The binder covers a surface of a DUF952 domain-containing protein from Kordiimonas that is made mostly of loops and short helical stretches. This surface mixes hydrophobic side chains, acidic residues and exposed backbone, and the binder, an 89-residue minibinder, lays two helices across it. Every structure and binding outcome here is computed, not measured.

Target sequence: MEQSATTVYKILRPSEWEEARANSAYLGSADDIRDGFIHFSTAKQMPGTASKYFTDTDEIYVLAFKPSVFPTEEMKWEKSRGDQLFPHLHGPLDVALAHIEKKLVRPTDKDFDFSDIIGD

Starting binder sequence: QIVYEINIRYNRETELYNVPLRVGERVREKEFTERQMRFFSRSLAALLASNDSADGSSDGDRRRFRFAKSSRRLDRFLERVFGFRAERQ

Modelled complex:
């Protein structure tokens, strides 16, 4: 199946972003390692991912990538929750490849607002 | 002298990779599917490229990697893979 999005996004906690930018490659979270790939999202998928997996922080970093910057054999679109295709990177992530990098902060117990990132 | 030693052995009968990690007197093991092993291998290659105190060897179906120095990056990765704490408390 051909990828259907022009941009894929990685959401990182502040400590994960600090780790990723300090090295040439981010090696993934415990969940990424367990699953065998780094989890990415489309713009449409980001709010759901944040509300489900990023409840432990009021700050995140969102990085945007064109899928073509990754090796073809590593960036794959695979079924996950809700029978949706999600972008998965089957290798380490070089965060220097991002063309957008944005910090988002939310009030406690409010959802993150992605509108500034996805181009409204 | 050696802080971490990682061994990798493929088991043809189960089609899984056995991956014991030695840290001092402690040993932690993981079994990986091919997908998990591919991801682990790519991650390990990145760690070897950035750690001048590491070496690797192979003999048949066995591969061994040794790290003489720790780093925050290496500790965090191994903690995530093998479920131990290397940096904090």

Each variant is built from and compared with the incumbent, the best design so far. All substitutions are in the binder.

## Variant 1

Q: What does R35V/L47M do in helix 1?

A: Computed binding goes down sharply. Binder Arg35 hydrogen-bonds to the backbone of target Asp35 and rests on target Phe37 and His90, while binder Leu47 meets target Leu27. Valine lacks arginine's reach and polar tip, a plausible cost, but the variant has no reliable pose and neither substitution is tested alone.

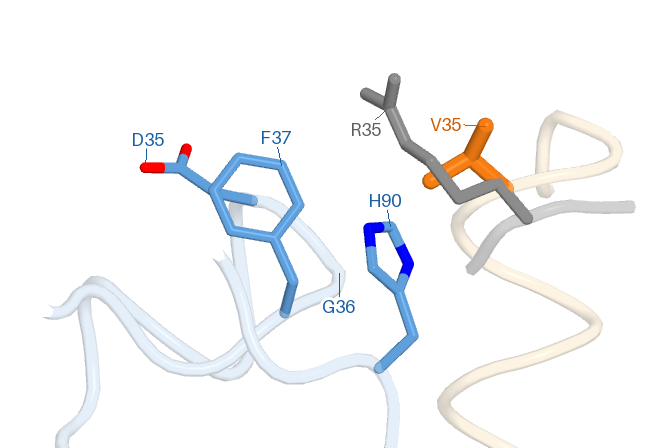
R35V is shown near target Asp35, Phe37 and His90, with the old side chain gray, the new one orange and target residues blue. Throughout, dashed lines are the polar contacts of just the one model drawn; the text goes by what most predictions agree on, which may be fewer bonds.

## Variant 2

Q: How does R73A/R80Y fare in helix 2?

A: It ranks far lower. In the incumbent, Arg73 touches target Asn23 and hydrogen-bonds to the backbone of target Ala25. Binder Arg80 forms a salt bridge with target Glu19, bonds to the backbone of target Gly28 and lies against target Ala30 and Ile33. The variant's placement is uncertain, perhaps because both arginines' polar links are removed together.

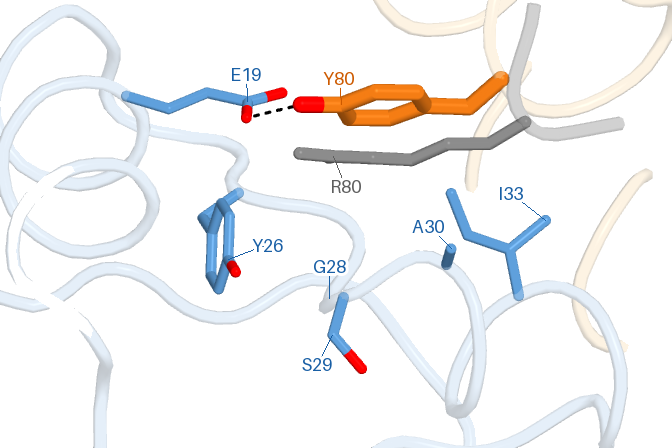
R80Y is shown with target Glu19, Gly28, Ala30 and Ile33.

## Variant 3

Q: What follows from R73Y/F77V in helix 2?

A: The calculation disfavors it. Binder Tyr73 spreads over target Glu19, Asn23, Tyr26 and Leu27, and its backbone partner is target Leu27 instead of Ala25. Binder Phe77 spans target Leu27 and Ile33, whereas valine reaches only Leu27.

Helix 1 gains contacts with target Leu27 and Pro92, but binder Phe39 and Val81 leave target Ile33, and binder Arg80 loses its bond to target Gly28. The losses around target Ile33 may outweigh the gains.

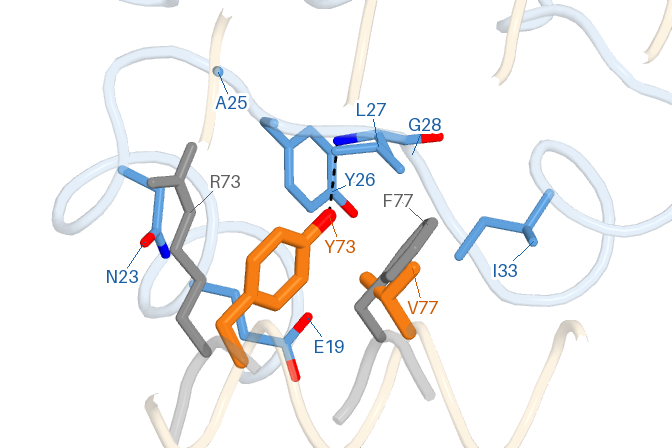
R73Y/F77V is shown with target Glu19, Asn23, Leu27 and Ile33.

## Variant 4

Q: What happens with Q36T/R76H, one substitution in each helix?

A: The pair is predicted to be highly damaging. Binder Gln36 hydrogen-bonds to the backbone of target Arg34, and binder Arg76 forms a salt bridge with target Glu19. Threonine is shorter and histidine mostly uncharged, so both links may suffer, though no dependable complex emerges to confirm this.

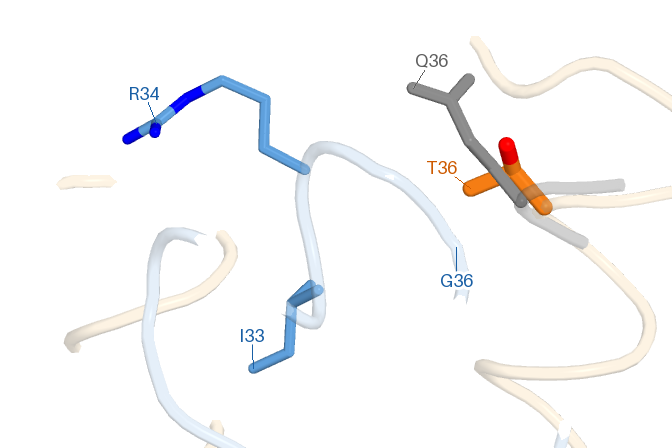
Q36T, laid onto the incumbent's pose, is shown with target Ile33, Arg34 and Gly36.

## Variant 5

Q: How does R76T/R80N in helix 2 compare?

A: Computed binding falls steeply. Both binder arginines pair with target Glu19. In their place, Thr76 makes no lasting contact and Asn80 only grazes target Ile33, with no bond to target Gly28. Leaving the glutamate without either positive partner is a likely cost.

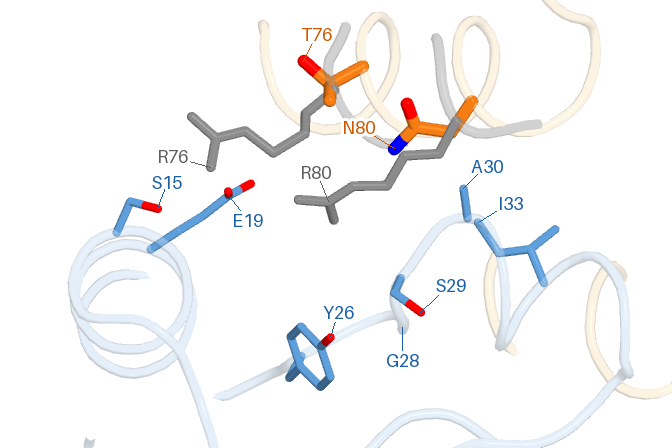
R76T/R80N is shown with target Glu19, Gly28, Ala30 and Ile33.

## Variant 6

Q: What is the effect of A46I/V81D, across the two helices?

A: It is strongly disfavored by the calculation. Binder Ala46 just brushes target Ala25 and Leu27, and binder Val81 sits against target Ile33. Aspartate would put a charge beside that hydrophobic side chain, and isoleucine might crowd its neighbors, but the modelled arrangement is too uncertain to tell.

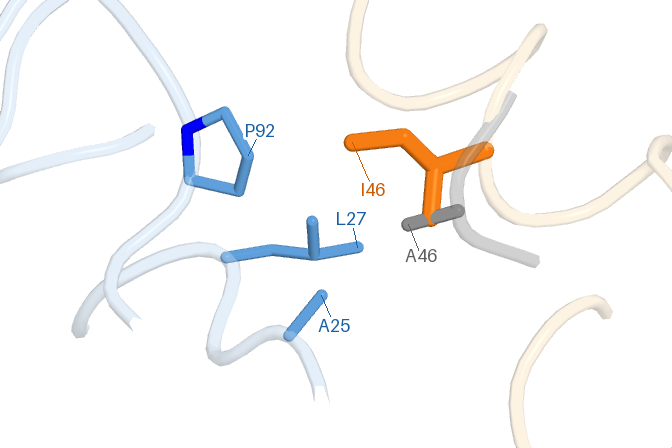
A46I is shown with target Ala25, Leu27 and Pro92.

## Variant 7

Q: Where does F39Y/S43T in helix 1 rank?

A: It ranks far below the incumbent. Binder Phe39 nestles among target Ile33, Gly36, Phe37, Ile38, His90 and Gly91, while binder Ser43 skims target Leu27 and Pro92. No trustworthy pose results. An added hydroxyl may fit the ring's site poorly, or the branched threonine may disturb the helix.

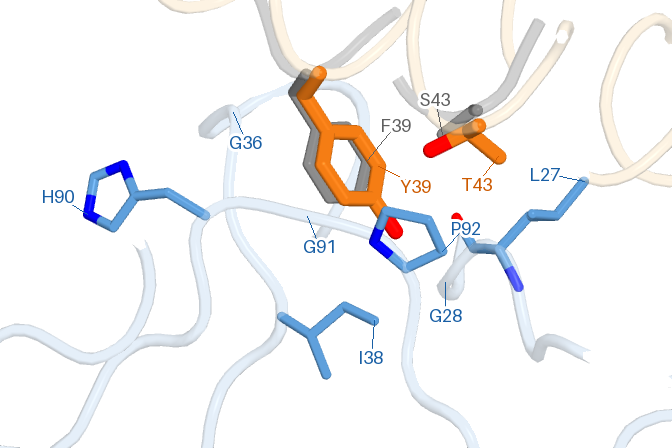
F39Y/S43T, laid onto the incumbent's pose, is shown with target Leu27, Ile38, His90 and Pro92.

## Variant 8

Q: What does F39K/R80M do across the two helices?

A: Computed binding goes far down, and no clear docking position remains. Lysine brings charge to the largely nonpolar site of binder Phe39. Methionine cannot reproduce the links from binder Arg80 to target Glu19 and Gly28. Either change could account for the drop.

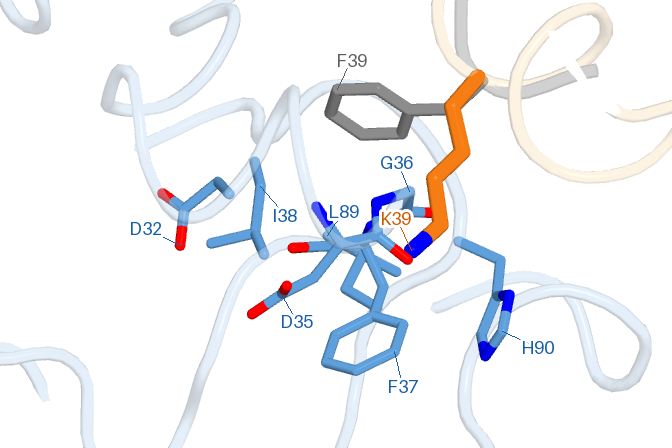
F39K, laid onto the incumbent's pose, is shown with target Gly36, Phe37, Ile38 and His90.

## Variant 9

Q: How does S43D/F77L fare, again with one substitution per helix?

A: The calculation strongly disfavors it. Aspartate adds charge where binder Ser43 lies near target Leu27 and Pro92, and leucine may not bridge target Leu27 and Ile33 as binder Phe77 does. Both ideas are inferences, since the variant cannot be placed reliably.

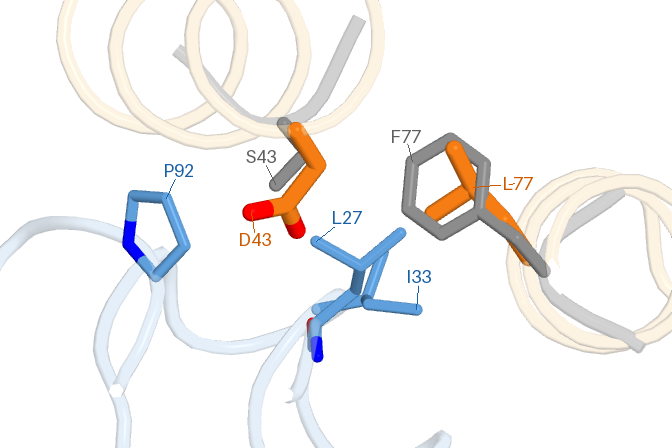
S43D/F77L, laid onto the incumbent's pose, is shown with target Leu27, Ile33 and Pro92.

## Variant 10

Q: What comes of S43L/L47D, a turn apart in helix 1?

A: It is predicted to be severely damaging. Binder Ser43 and Leu47 both face target Leu27, with Leu47 making the firmer contact. The new contacts are unresolved, but aspartate is a poor partner for leucine, and extra bulk at binder position 43 may not fit.

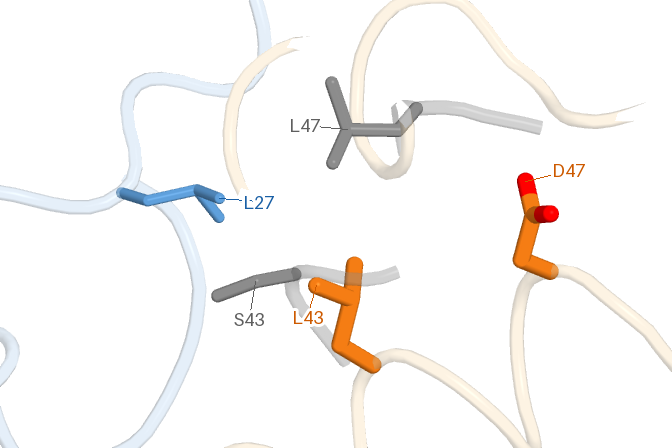
S43L/L47D is shown with target Leu27.

## Variant 11

Q: How does helix 1 respond to Q36I/F39M?

A: The variant ranks much lower, with no convincing bound arrangement. An isoleucine side chain cannot make the hydrogen bond from binder Gln36 to target Arg34. Methionine is hydrophobic, but may fill the site around target Phe37 and Ile38 less well than a flat ring.

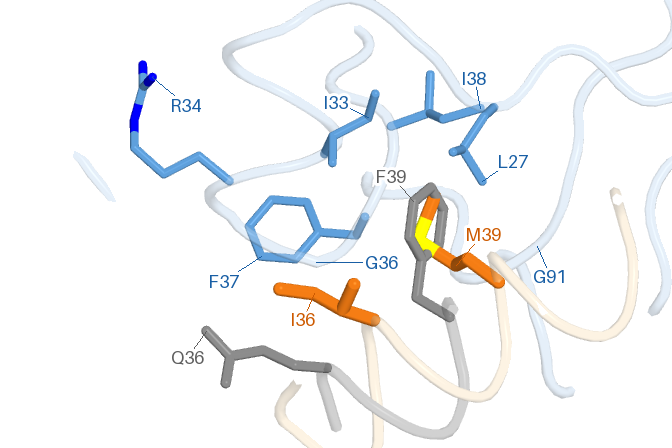
Q36I/F39M is shown with target Ile33, Arg34, Phe37 and Ile38.

## Variant 12

Q: What does V27I/R42K do, in strand 3 and helix 1?

A: Computed binding goes up, and this variant replaces the starting design as the incumbent. Binder Lys42 keeps arginine's salt bridge to target Glu74 and its hydrogen bond to the backbone of target His90, but leans on target Pro92 instead of Gly91. Binder Ser43 also settles against target Leu27.

Binder position 27 has no stable target contact before or after. A closer fit around the lysine is plausible, although an indirect effect of binder Ile27 cannot be excluded.

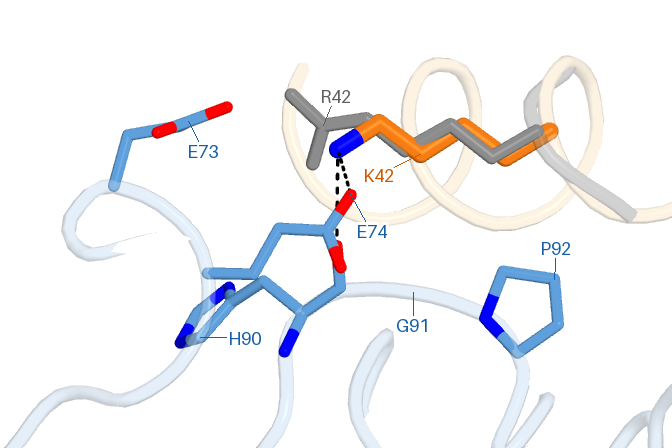
R42K is shown with target Glu74, His90, Gly91 and Pro92.

## Variant 13

Q: Where does R76T/V81A in helix 2 rank?

A: It ranks higher, and both substitutions are carried forward. Binder Thr76 gives up the salt bridge to target Glu19 and scarcely reaches that residue, while binder Ala81 keeps valine's contact with target Ile33. These contacts do not explain the gain.

R76T also appears in variant 5, so the drop there probably reflects losing binder Arg80, alone or together with Arg76.

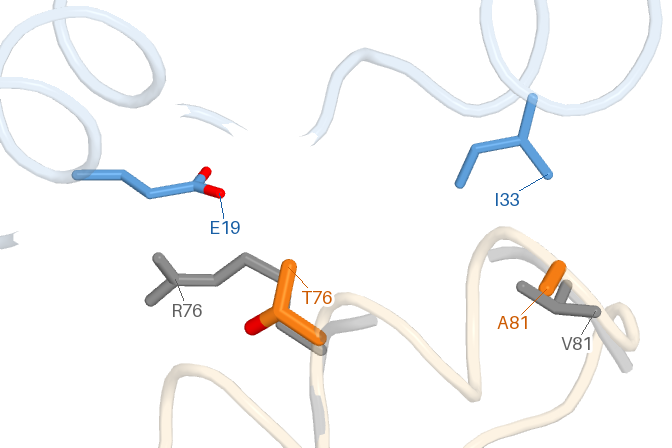
R76T/V81A is shown with target Glu19 and Ile33.

## Variant 14

Q: What is the effect of R35I/R80S, across both helices?

A: Computed binding drops a long way. Binder Ile35 still touches target His90, but loses target Phe37 and the backbone bond to target Asp35. Binder Ser80 stays against target Ala30 and Ile33, but loses target Glu19, Gly28 and Ser29. The remaining packing apparently cannot make up for the arginines' polar links.

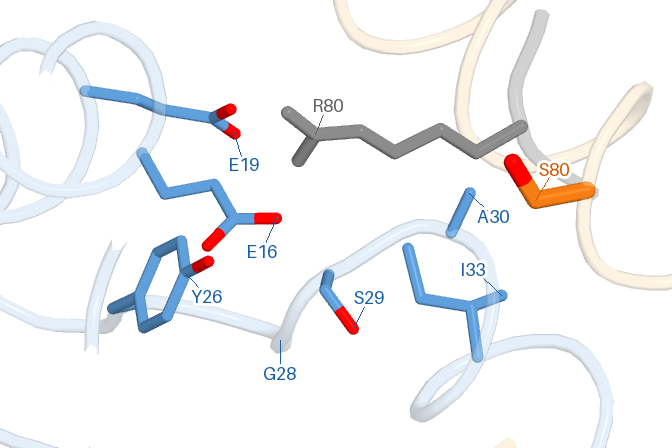
R80S is shown with target Glu19, Gly28, Ala30 and Ile33.

## Variant 15

Q: How does A46V/R73F fare, with one substitution per helix?

A: It is predicted to be advantageous and becomes the incumbent. Binder Val46 rests on target Leu27 and Pro92, where alanine only brushes Leu27. Binder Phe73 loses arginine's bond to target Ala25, keeps target Asn23 and adds target Glu19 and Leu27. Binder Gln36 also gains packing against target Arg34.

Fuller hydrophobic cover of target Leu27 may explain the pair's gain. An aromatic residue at binder position 73 can evidently be accommodated, which casts suspicion on F77V in variant 3.

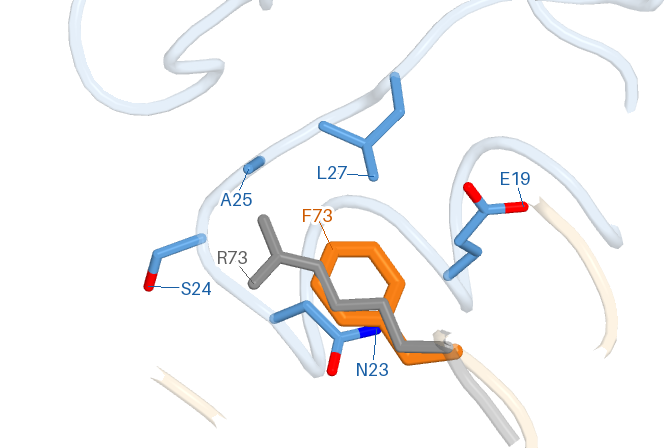
R73F is shown with target Glu19, Asn23, Ala25 and Leu27.

## Variant 16

Q: What happens with F39L/K42N in helix 1?

A: The pair is heavily disfavored by the calculation, and its pose is uncertain. Leucine offers less surface than binder Phe39 to the site around target Phe37 and Ile38. The short, neutral asparagine cannot keep the salt bridge from binder Lys42 to target Glu74 and may not reach target His90.

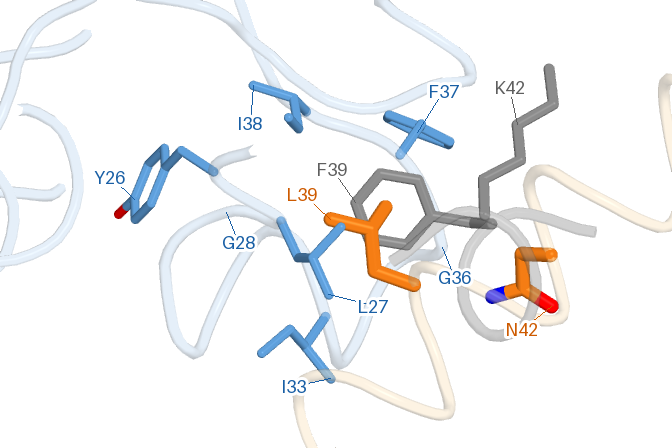
F39L/K42N is shown with target Ile33, Gly36, Phe37 and Ile38.

## The final design

The best design is variant 15, which carries V27I/R42K/A46V/R73F/R76T/V81A. It ranks far higher than the start, and its interface is predicted with confidence.

Final binder sequence: QIVYEINIRYNRETELYNVPLRVGERIREKEFTERQMRFFSKSLAVLLASNDSADGSSDGDRRRFRFAKSSRFLDTFLERAFGFRAERQ

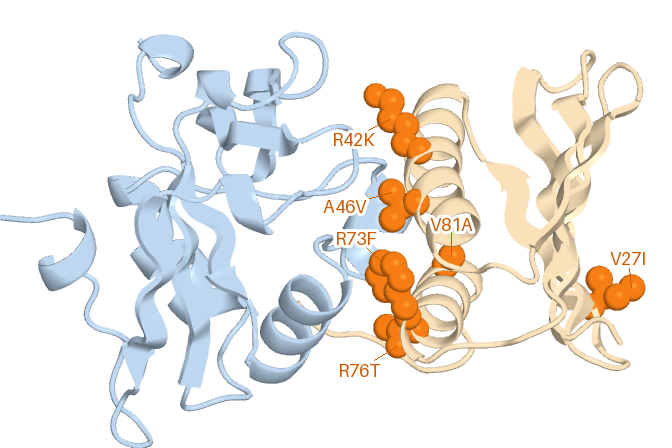
The final complex is shown with the target pale blue, the binder pale orange and side chains that differ from the start as orange spheres.

## What this target wants

The predictions favor a hydrophobic center. Binder Phe39 occupies the site lined by target Ile33, Phe37, Ile38 and His90, and binder Phe77 bridges target Leu27 and Ile33. Binder Val46, Leu47 and Phe73 surround target Leu27, alongside the small Ser43, and alanine suffices at binder position 81.

Around this center, they favor long polar side chains. Binder Arg35 and Gln36 reach the target backbone, while binder Lys42 and Arg80 combine backbone hydrogen bonds with salt bridges to target Glu74 and Glu19, respectively. Binder Arg76 appears dispensable while Arg80 remains.

The calculations argue against replacing binder Phe39 or Arg80, shrinking Phe77, putting short or nonpolar residues at binder positions 35, 36 and 42, or placing aspartate at 43, 47 or 81. Because every variant pairs two substitutions, each single-position preference remains an inference.